The target is the molybdopterin synthase small subunit from an unclassified Candidatus Bathyarchaeota archaeon.

Target sequence: MFDLRVKVKAYATIRDAIGASVEVRLHEGASVKDLLNELTRSHGKSSSERVLDQSGGLLPYVKLLVNGRDIDLLNRLETKLKDGDEVALFPPVGGG

Starting nanobody (VHH), numbered sequentially: EVQLVESGGGLVQAGGSLRLSCVASGINMGDLAIAWYRQPPGNERDWVATIFGELKFYADSVKGRFTVSRDNAKNTLYLQMNSLEPEDTATYYCWDSDHRIWGQGTLVTVSS

In silico complex, binder last:
């Protein structure tokens, strides 16, 4: 039933929460938002708090690339995923 | 104000090389996910390459021929283009994902 396998590479503090690389299985037609929801479900609240705000949107300054392409130039959270896609997640650069 | 200015485009024969520059002002280039796009005549802008920190990503059509790099001291992004083909003819733009701005573009023409 799940026809998409997406590799998620996480960096810095997001890596600490979900691991450096995780494969996520999604339904055909799944979006970036569906991917983020699945990561939250499989890794719990501590993972979601490093990626998502309370409304389910991407936290400010968190970068998400699909095959190296910034989702801001695609359809953001509605960007559709394909089998074999690679998603990179980065927390804010710098720190306090 | 934040600006990106591309340069280095020109006319080159197939098989040749060019290096494009994208100079940033008003921002620190080192903190950005910045990308090169190109718009062939009569077509939409296509993604070419992205750099974020030390990570580099390339479109399949340019892998092995193009290299993206950054010189933070000069606040400049580079695109080294080797083994150019007529199909690489386009206006090349840099894109700053954080400020959602484009540069003005630099034209590359590859003659056969």

All structures and binding effects here are computed estimates that only experiments could confirm.

## Step 1: T50H/F57T/W95Y

The starting nanobody, the first parent, has no reliably modelled position on the target, so its contacts are unknown. What happens when its CDR2 takes T50H and F57T and its CDR3 takes W95Y?

The variant ranks worse and is dropped. Its position is just as uncertain, so no contact can explain the decline.

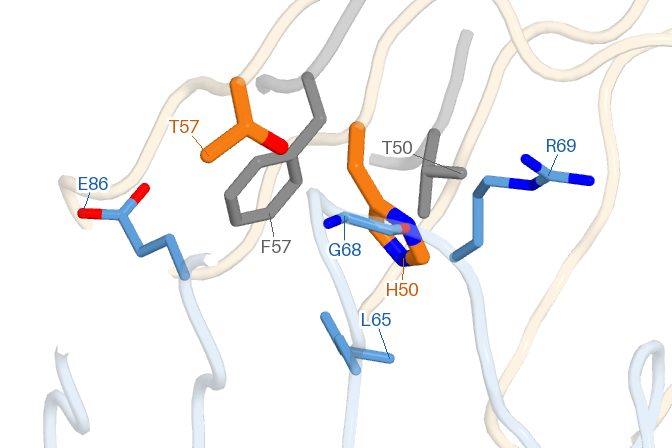
F57T and T50H near target L65, G68, R69 and E86, with old side chains in gray, new ones in orange and target residues in blue. Dashes in these pictures mark polar contacts in a single prediction; the discussion ignores those that don't recur across predictions.

## Step 2: F52M/S97R

Neither F52 in CDR2 nor S97 in CDR3 has a known partner. How does the nanobody fare with a flexible methionine and a long, positively charged arginine in their places?

The pair is predicted to be deleterious. No dependable binding mode emerges to suggest why, and the parent stays.

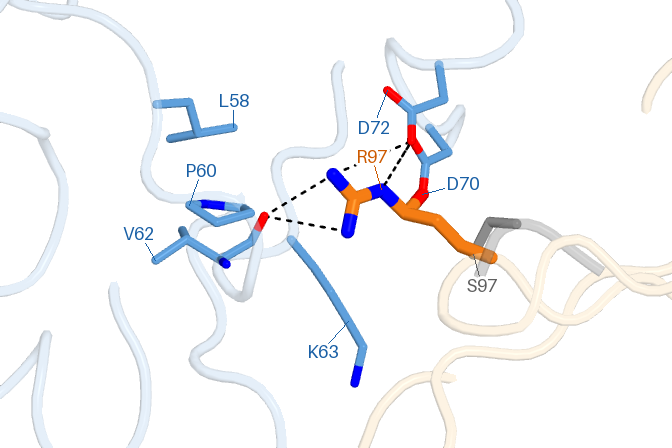
S97R with target K63, D70 and D72.

## Step 3: F52T/F57T

What if the CDR2 phenylalanines F52 and F57, whose contacts are undefined, both become small, polar threonines?

This is expected to reduce affinity, and both rings are kept. Losing hydrophobic surface may matter, but the modelled complex is too uncertain to show it.

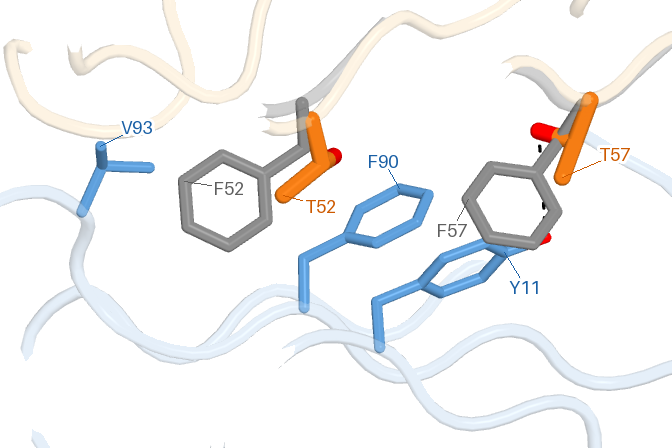
F52T and F57T overlaid near target Y11, F90 and V93.

## Step 4: S97N

S97 cannot yet be placed against the target. What comes of exchanging its hydroxyl for asparagine's larger amide?

The mutant ranks worse and is discarded. Although it too lacks a clear placement, this single mutation shows that the starting design favors serine over asparagine here.

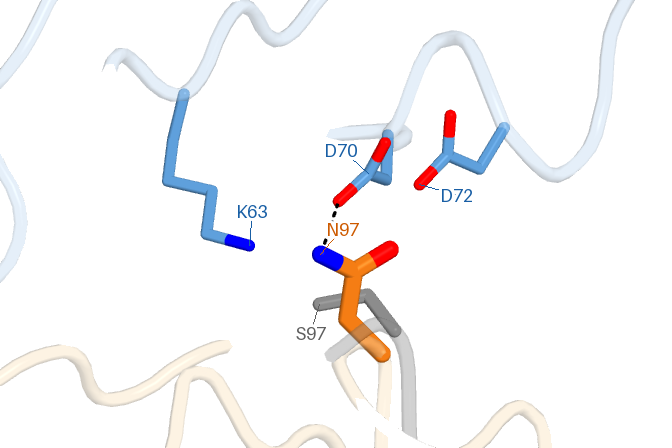
S97N beside target K63, D70 and D72.

## Step 5: F52Y/S97Y/R100T

Tyrosines replace F52 and S97, and threonine removes the charge of R100 in CDR3. With no established contacts at these sites, which way does the prediction move?

The combination is predicted to destabilize the complex, so the parent is retained. The docking remains unresolved and offers no explanation.

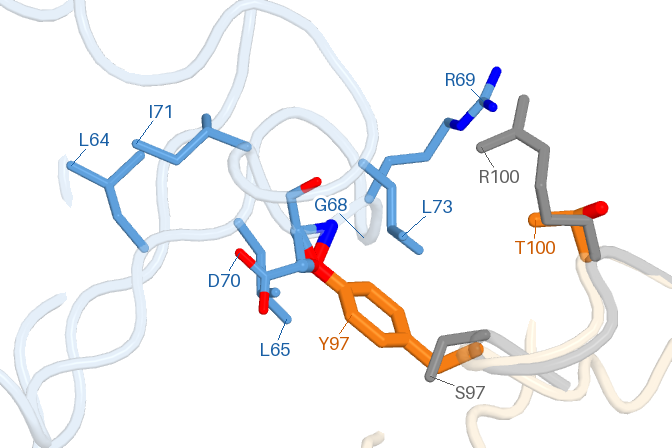
S97Y and R100T overlaid near target L65, R69, D70 and L73.

## Step 6: D31P

D31 lies in CDR1, with no identifiable target partner. What is the effect of a proline, which removes the charge and restricts the backbone?

The mutation is predicted to be neutral and is not carried forward. The nanobody still has no well-defined place on the target.

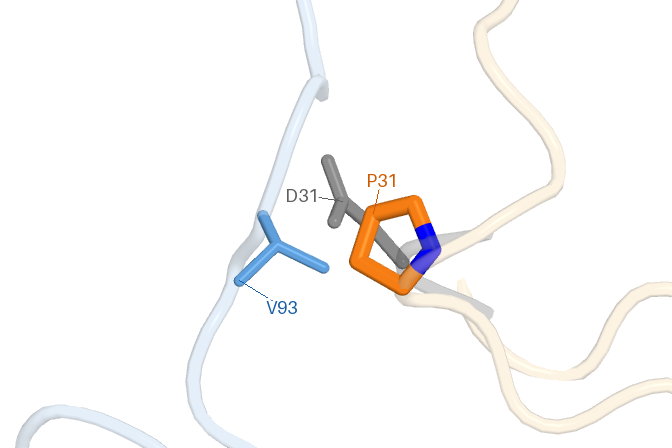
D31P overlaid near target V93.

## Step 7: T50H/F57Q/W95Y

This step repeats T50H and W95Y, now with glutamine at CDR2 position 57. The original residues have no assignable contacts, so what should be expected?

Like its counterpart in step 1, the variant ranks worse than the parent and is set aside. The shared mutations could be responsible, but so could losing the F57 ring, and the uncertain structure cannot decide.

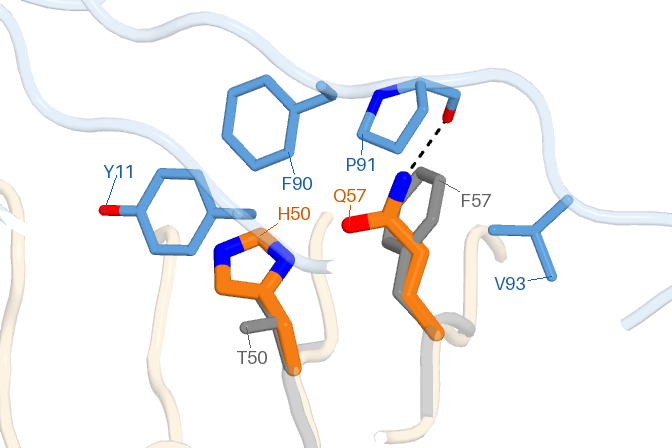
F57Q and T50H overlaid near target Y11, F90, P91 and V93.

## Step 8: T50I/F52L/R100F

How does the nanobody respond to isoleucine and leucine in CDR2 and phenylalanine in CDR3, all at positions whose partners are undetermined?

Affinity is expected to fall, and the parent stands. These hydrophobic side chains yield no credible docking, leaving the cause unknown.

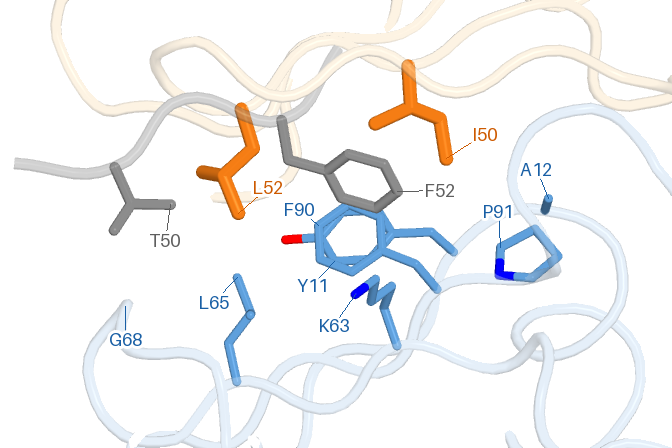
F52L and T50I near target Y11, L65, G68 and F90.

## Step 9: L55D

L55 is a hydrophobic CDR2 residue without known contacts. What does a short, negatively charged aspartate do in its place?

The mutation is expected to enhance affinity greatly, and this variant becomes the parent. The nanobody now adopts a defined position, with D55 forming a salt bridge to target K9 and a hydrogen bond to target Y11. Leucine's side chain can make neither interaction, so these bonds probably help fix CDR2 in place.

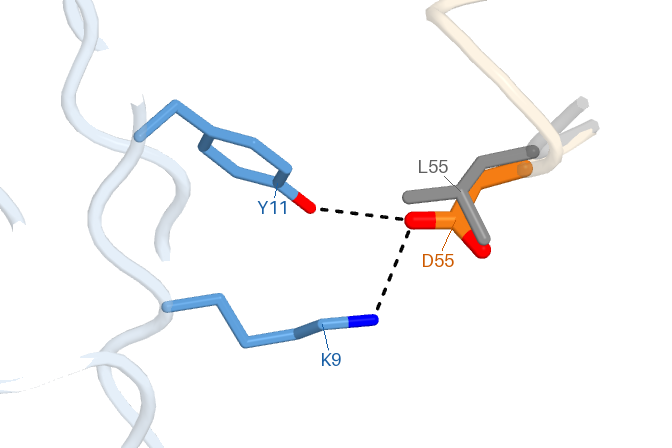
L55D overlaid beside target K9 and Y11.

## Step 10: F52I/S97D

In the new parent, F52 rests against target Y11 and F90, while S97 hydrogen-bonds to target D70. What follows when they become isoleucine and aspartate?

The pair is predicted to be strongly deleterious and is rejected. The defined binding mode disappears. Aspartate could repel target D70, and isoleucine lacks a flat face for the aromatic neighbors, but the two effects cannot be separated.

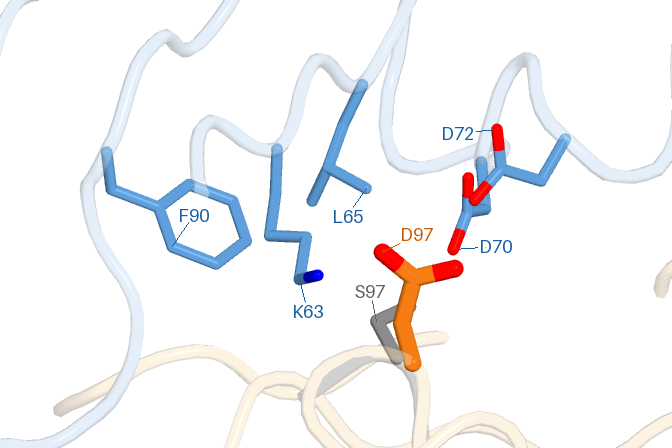
S97D overlaid near target K63, D70 and D72.

## Step 11: L32W/F52N/F57M

L32 in CDR1 only grazes target V93, F52 lies on target Y11 and F90, and F57 lies along target N67 and G68. How do tryptophan, asparagine and methionine compare?

The variant ranks far worse, so the L55D parent remains. It can no longer be placed reliably. Removing both CDR2 rings plausibly costs packing, though the bulk of W32 may also contribute.

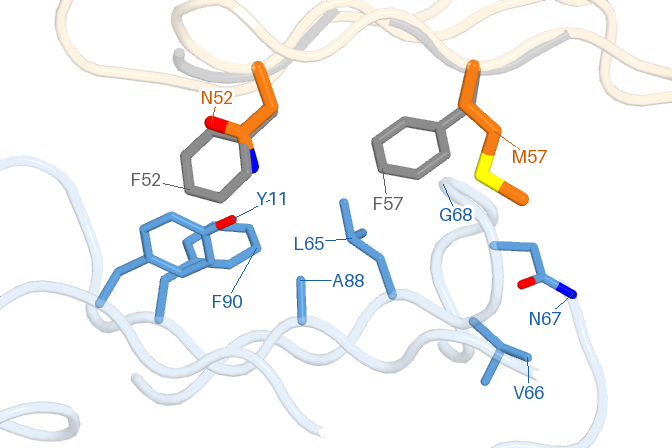
F52N and F57M overlaid near target Y11, N67, G68 and F90.

## Step 12: S97G

The nanobody's S97 hydrogen-bonds to target D70. What happens when glycine removes this small side chain?

The mutation is predicted to destabilize the complex severely, and serine stays. The model loses its clear orientation, probably because the bond to target D70 is gone, although glycine may also loosen CDR3. Serine's short hydroxyl seems well matched to this site, consistent with the declines seen whenever it has been replaced.

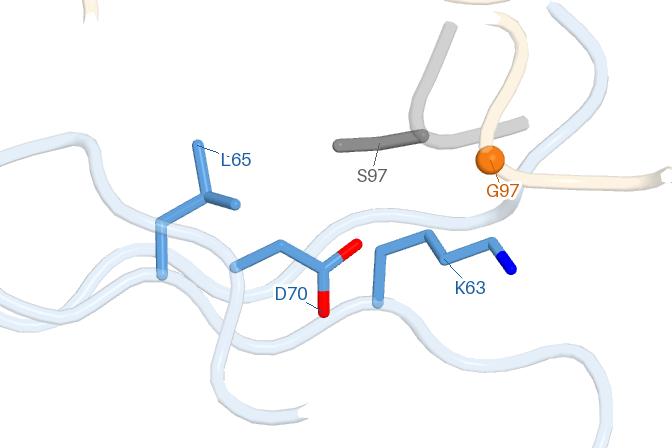
S97G with target K63, L65 and D70.

## Step 13: F52Y/F57L/R100S

F52 contacts target Y11 and F90, and F57 contacts target N67 and G68. R100 packs and forms a salt bridge with target D72, while lying near the like-charged target K63. What results from tyrosine, leucine and serine at these positions?

A large loss of affinity is expected, and the variant is dropped. The nanobody shifts. Y52 lies along target F90 through V93 and hydrogen-bonds to the P91 backbone, L57 moves onto target Y11 and F90, and S100 makes no lasting contact.

A salt bridge appears between binder D98 and target K63, but binder D31, A33 and W47 lose their packing on target V93, F90 and R69, respectively. The gains apparently do not offset these losses and the missing R100 salt bridge.

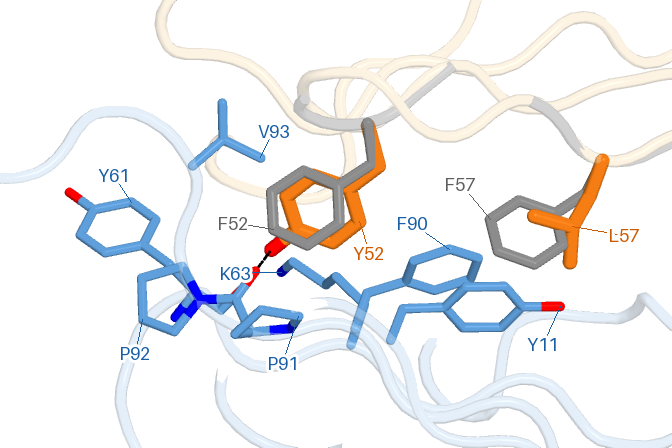
F52Y and F57L overlaid near target Y11, F90, P91 and V93.

## Step 14: D55W/W95F

D55 bonds to target K9 and Y11, while W95 hydrogen-bonds to target D70 and leans on target L73. How does the design fare with tryptophan at 55 and phenylalanine at 95?

It ranks far worse and is not kept. No trustworthy arrangement remains. Tryptophan cannot form the salt bridge, and phenylalanine lacks the indole NH that can donate to target D70, so either loss might contribute.

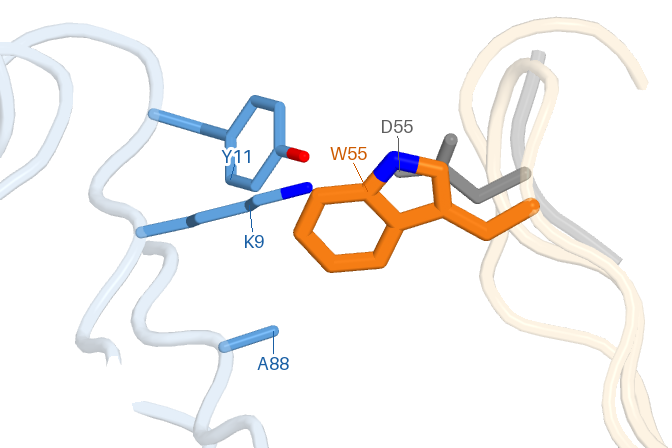
D55W beside target K9, Y11 and A88.

## Step 15: F52Y/D55Y

What if CDR2 receives tyrosines in place of F52, which sits on target Y11 and F90, and D55, which bonds to target K9 and Y11?

The pair is predicted to be deleterious, leaving the parent unchanged. In a shifted complex, Y52 hydrogen-bonds to the backbone of target Y61 and touches target P92 and V93, while Y55 meets target A12. Binder D98 pairs with target K63, but binder A33, T50 and F57 lose packing on target F90, G68 and N67.

As in step 13, F52Y accompanies a displacement. Its hydroxyl may favor another arrangement, though it is never tested alone.

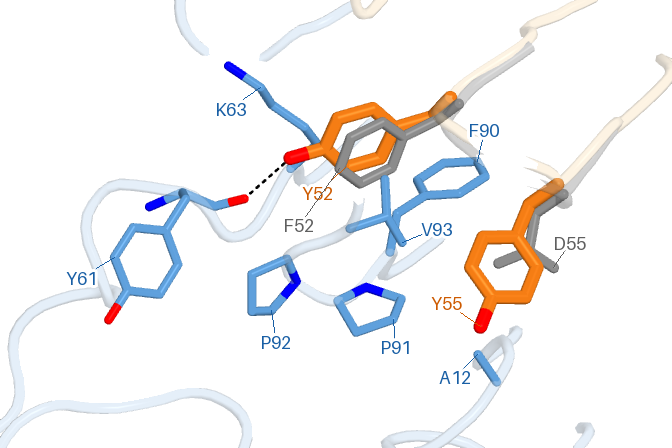
F52Y and D55Y overlaid near target A12, Y61, F90, P92 and V93.

## Step 16: L32V

L32 in CDR1 makes only glancing contact with target V93. What does the shorter, branched valine do here?

L32V is expected to reduce affinity, so leucine is retained. V32 actually packs against target V93, so the contacts do not explain the result. Leucine may support the loop's shape better.

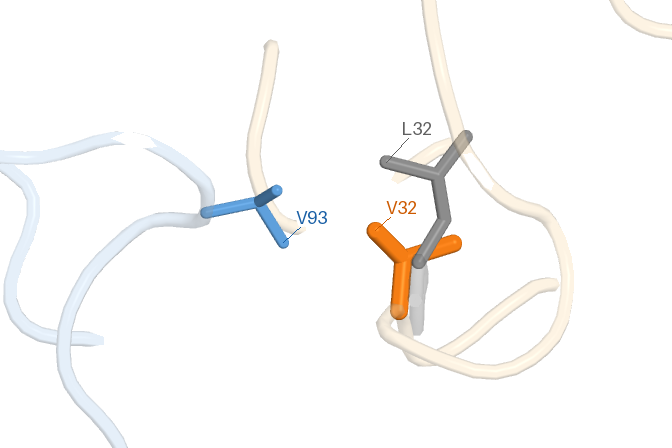
L32V next to target V93.

## Step 17: A33L/D98F

A33 in CDR1 touches target F90, and D98 in CDR3 hydrogen-bonds to the backbone of target V93. What is the effect of larger, hydrophobic residues at both sites?

Together they are predicted to stabilize the complex, and both join L55D in the parent. L33 reaches target K63, L65 and F90, while F98 covers target K63, F90, P92 and V93. Binder W47 and S97 gain hydrogen bonds involving backbone atoms, to target G68 and K63 respectively. Binder F52 gains contact with target V93, while F57 loses target N67.

Covering this largely nonpolar patch, probably including the lysine's hydrocarbon stem, seems to outweigh the lost D98 bond. Neither mutation can be credited alone.

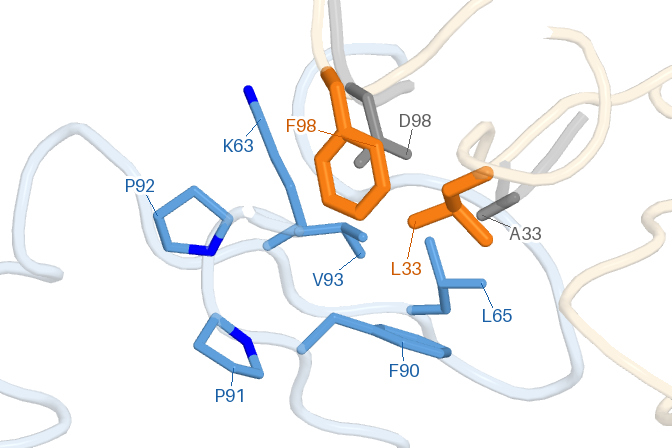
D98F and A33L with target K63, L65, F90, P92 and V93.

## Step 18: D31N/D55I/F57W

D31 touches target V93, D55 bonds to target K9 and Y11, and F57 rests on target G68. How does the parent compare with a version carrying asparagine, isoleucine and tryptophan?

The new version ranks better and becomes the parent. N31 keeps the contact with target V93, and I55 trades the polar bonds for packing on target Y11. W57 spreads over target L65, N67 and G68 and hydrogen-bonds to target E86, while binder W47 loses contact with target N67.

Tryptophan's broad ring and NH donor are a plausible source of the gain, but no variant isolates them. The salt bridge to target K9 appears dispensable in this more extensively packed interface.

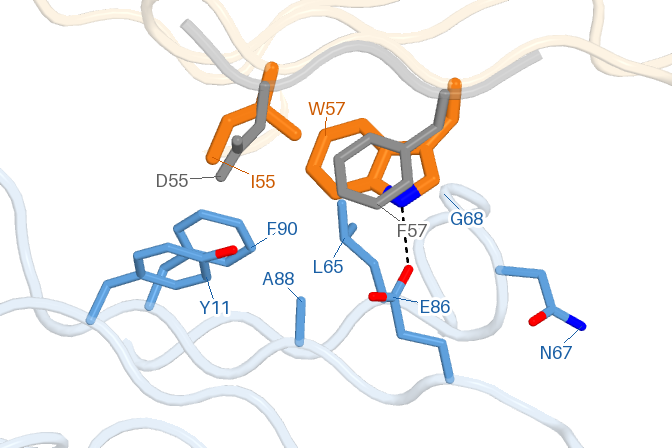
F57W and D55I with target Y11, L65, N67, G68 and E86.

## Step 19: N31I/T50H

N31 lies against target V93, and T50 hydrogen-bonds to the backbone of target G68. What happens with isoleucine at 31 and histidine at 50?

The pair is predicted to be strongly deleterious and is discarded. I31 only brushes target V93 and G94. H50 keeps the hydrogen bond and adds packing on target L65, and binder D46 gains a salt bridge with target R69.

These contacts hardly explain so large a decline. Histidine may crowd the site, as every variant containing T50H ranks worse, but it always comes with other mutations.

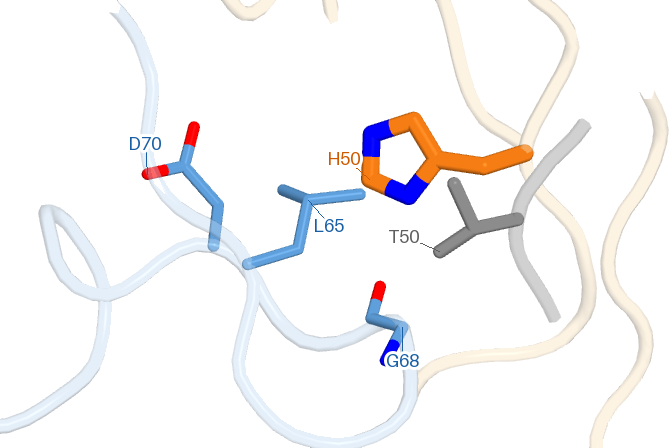
T50H beside target L65, G68 and D70.

## What the predictions favor

The best design comes from step 18 and carries D31N/A33L/L55I/F57W/D98F. It ranks far better than the start, and its interface is modelled with moderate confidence.

Final sequence: EVQLVESGGGLVQAGGSLRLSCVASGINMGNLLIAWYRQPPGNERDWVATIFGEIKWYADSVKGRFTVSRDNAKNTLYLQMNSLEPEDTATYYCWDSFHRIWGQGTLVTVSS

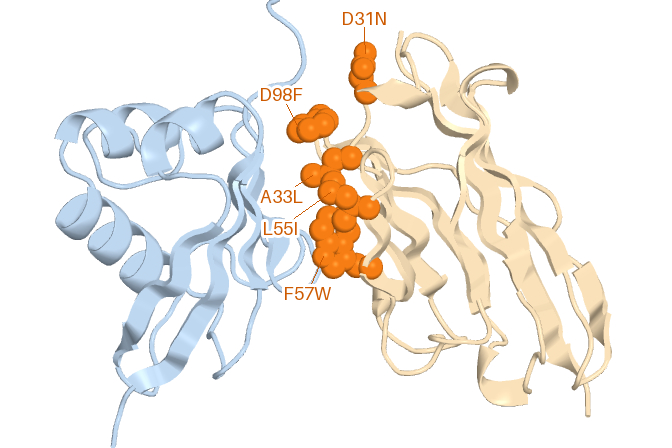
The whole final complex, with the target in pale blue, the nanobody in pale orange and side chains that differ from the start as orange spheres.

The predictions favor hydrophobic coverage of target K63, L65, F90 and V93, supplied by the nanobody's L33, F52 and F98. At binder position 57, a large aromatic donor spans target L65, N67 and G68 and reaches E86. Position 55 can engage target Y11 through aspartate, which also pairs with target K9, or through isoleucine in the later design.

Polar contacts flank this patch. Target D70 takes hydrogen bonds from binder W95 and S97, with the small serine the most directly supported requirement. The backbone of target G68 bonds to binder T50 and W47, and binder R100 pairs with target D72 despite nearby positive charges. Binder W95 and the framework aromatics Y37 and W102 cover target L73.

The predictions argue against replacing the nanobody's S97 or shortening L32 to valine. Less directly, since these mutations come only in combinations, they disfavor replacing F52, W95 or R100, enlarging T50, and placing aromatic residues at 55. New contacts alone are a poor guide, because several variants gain them and still rank worse.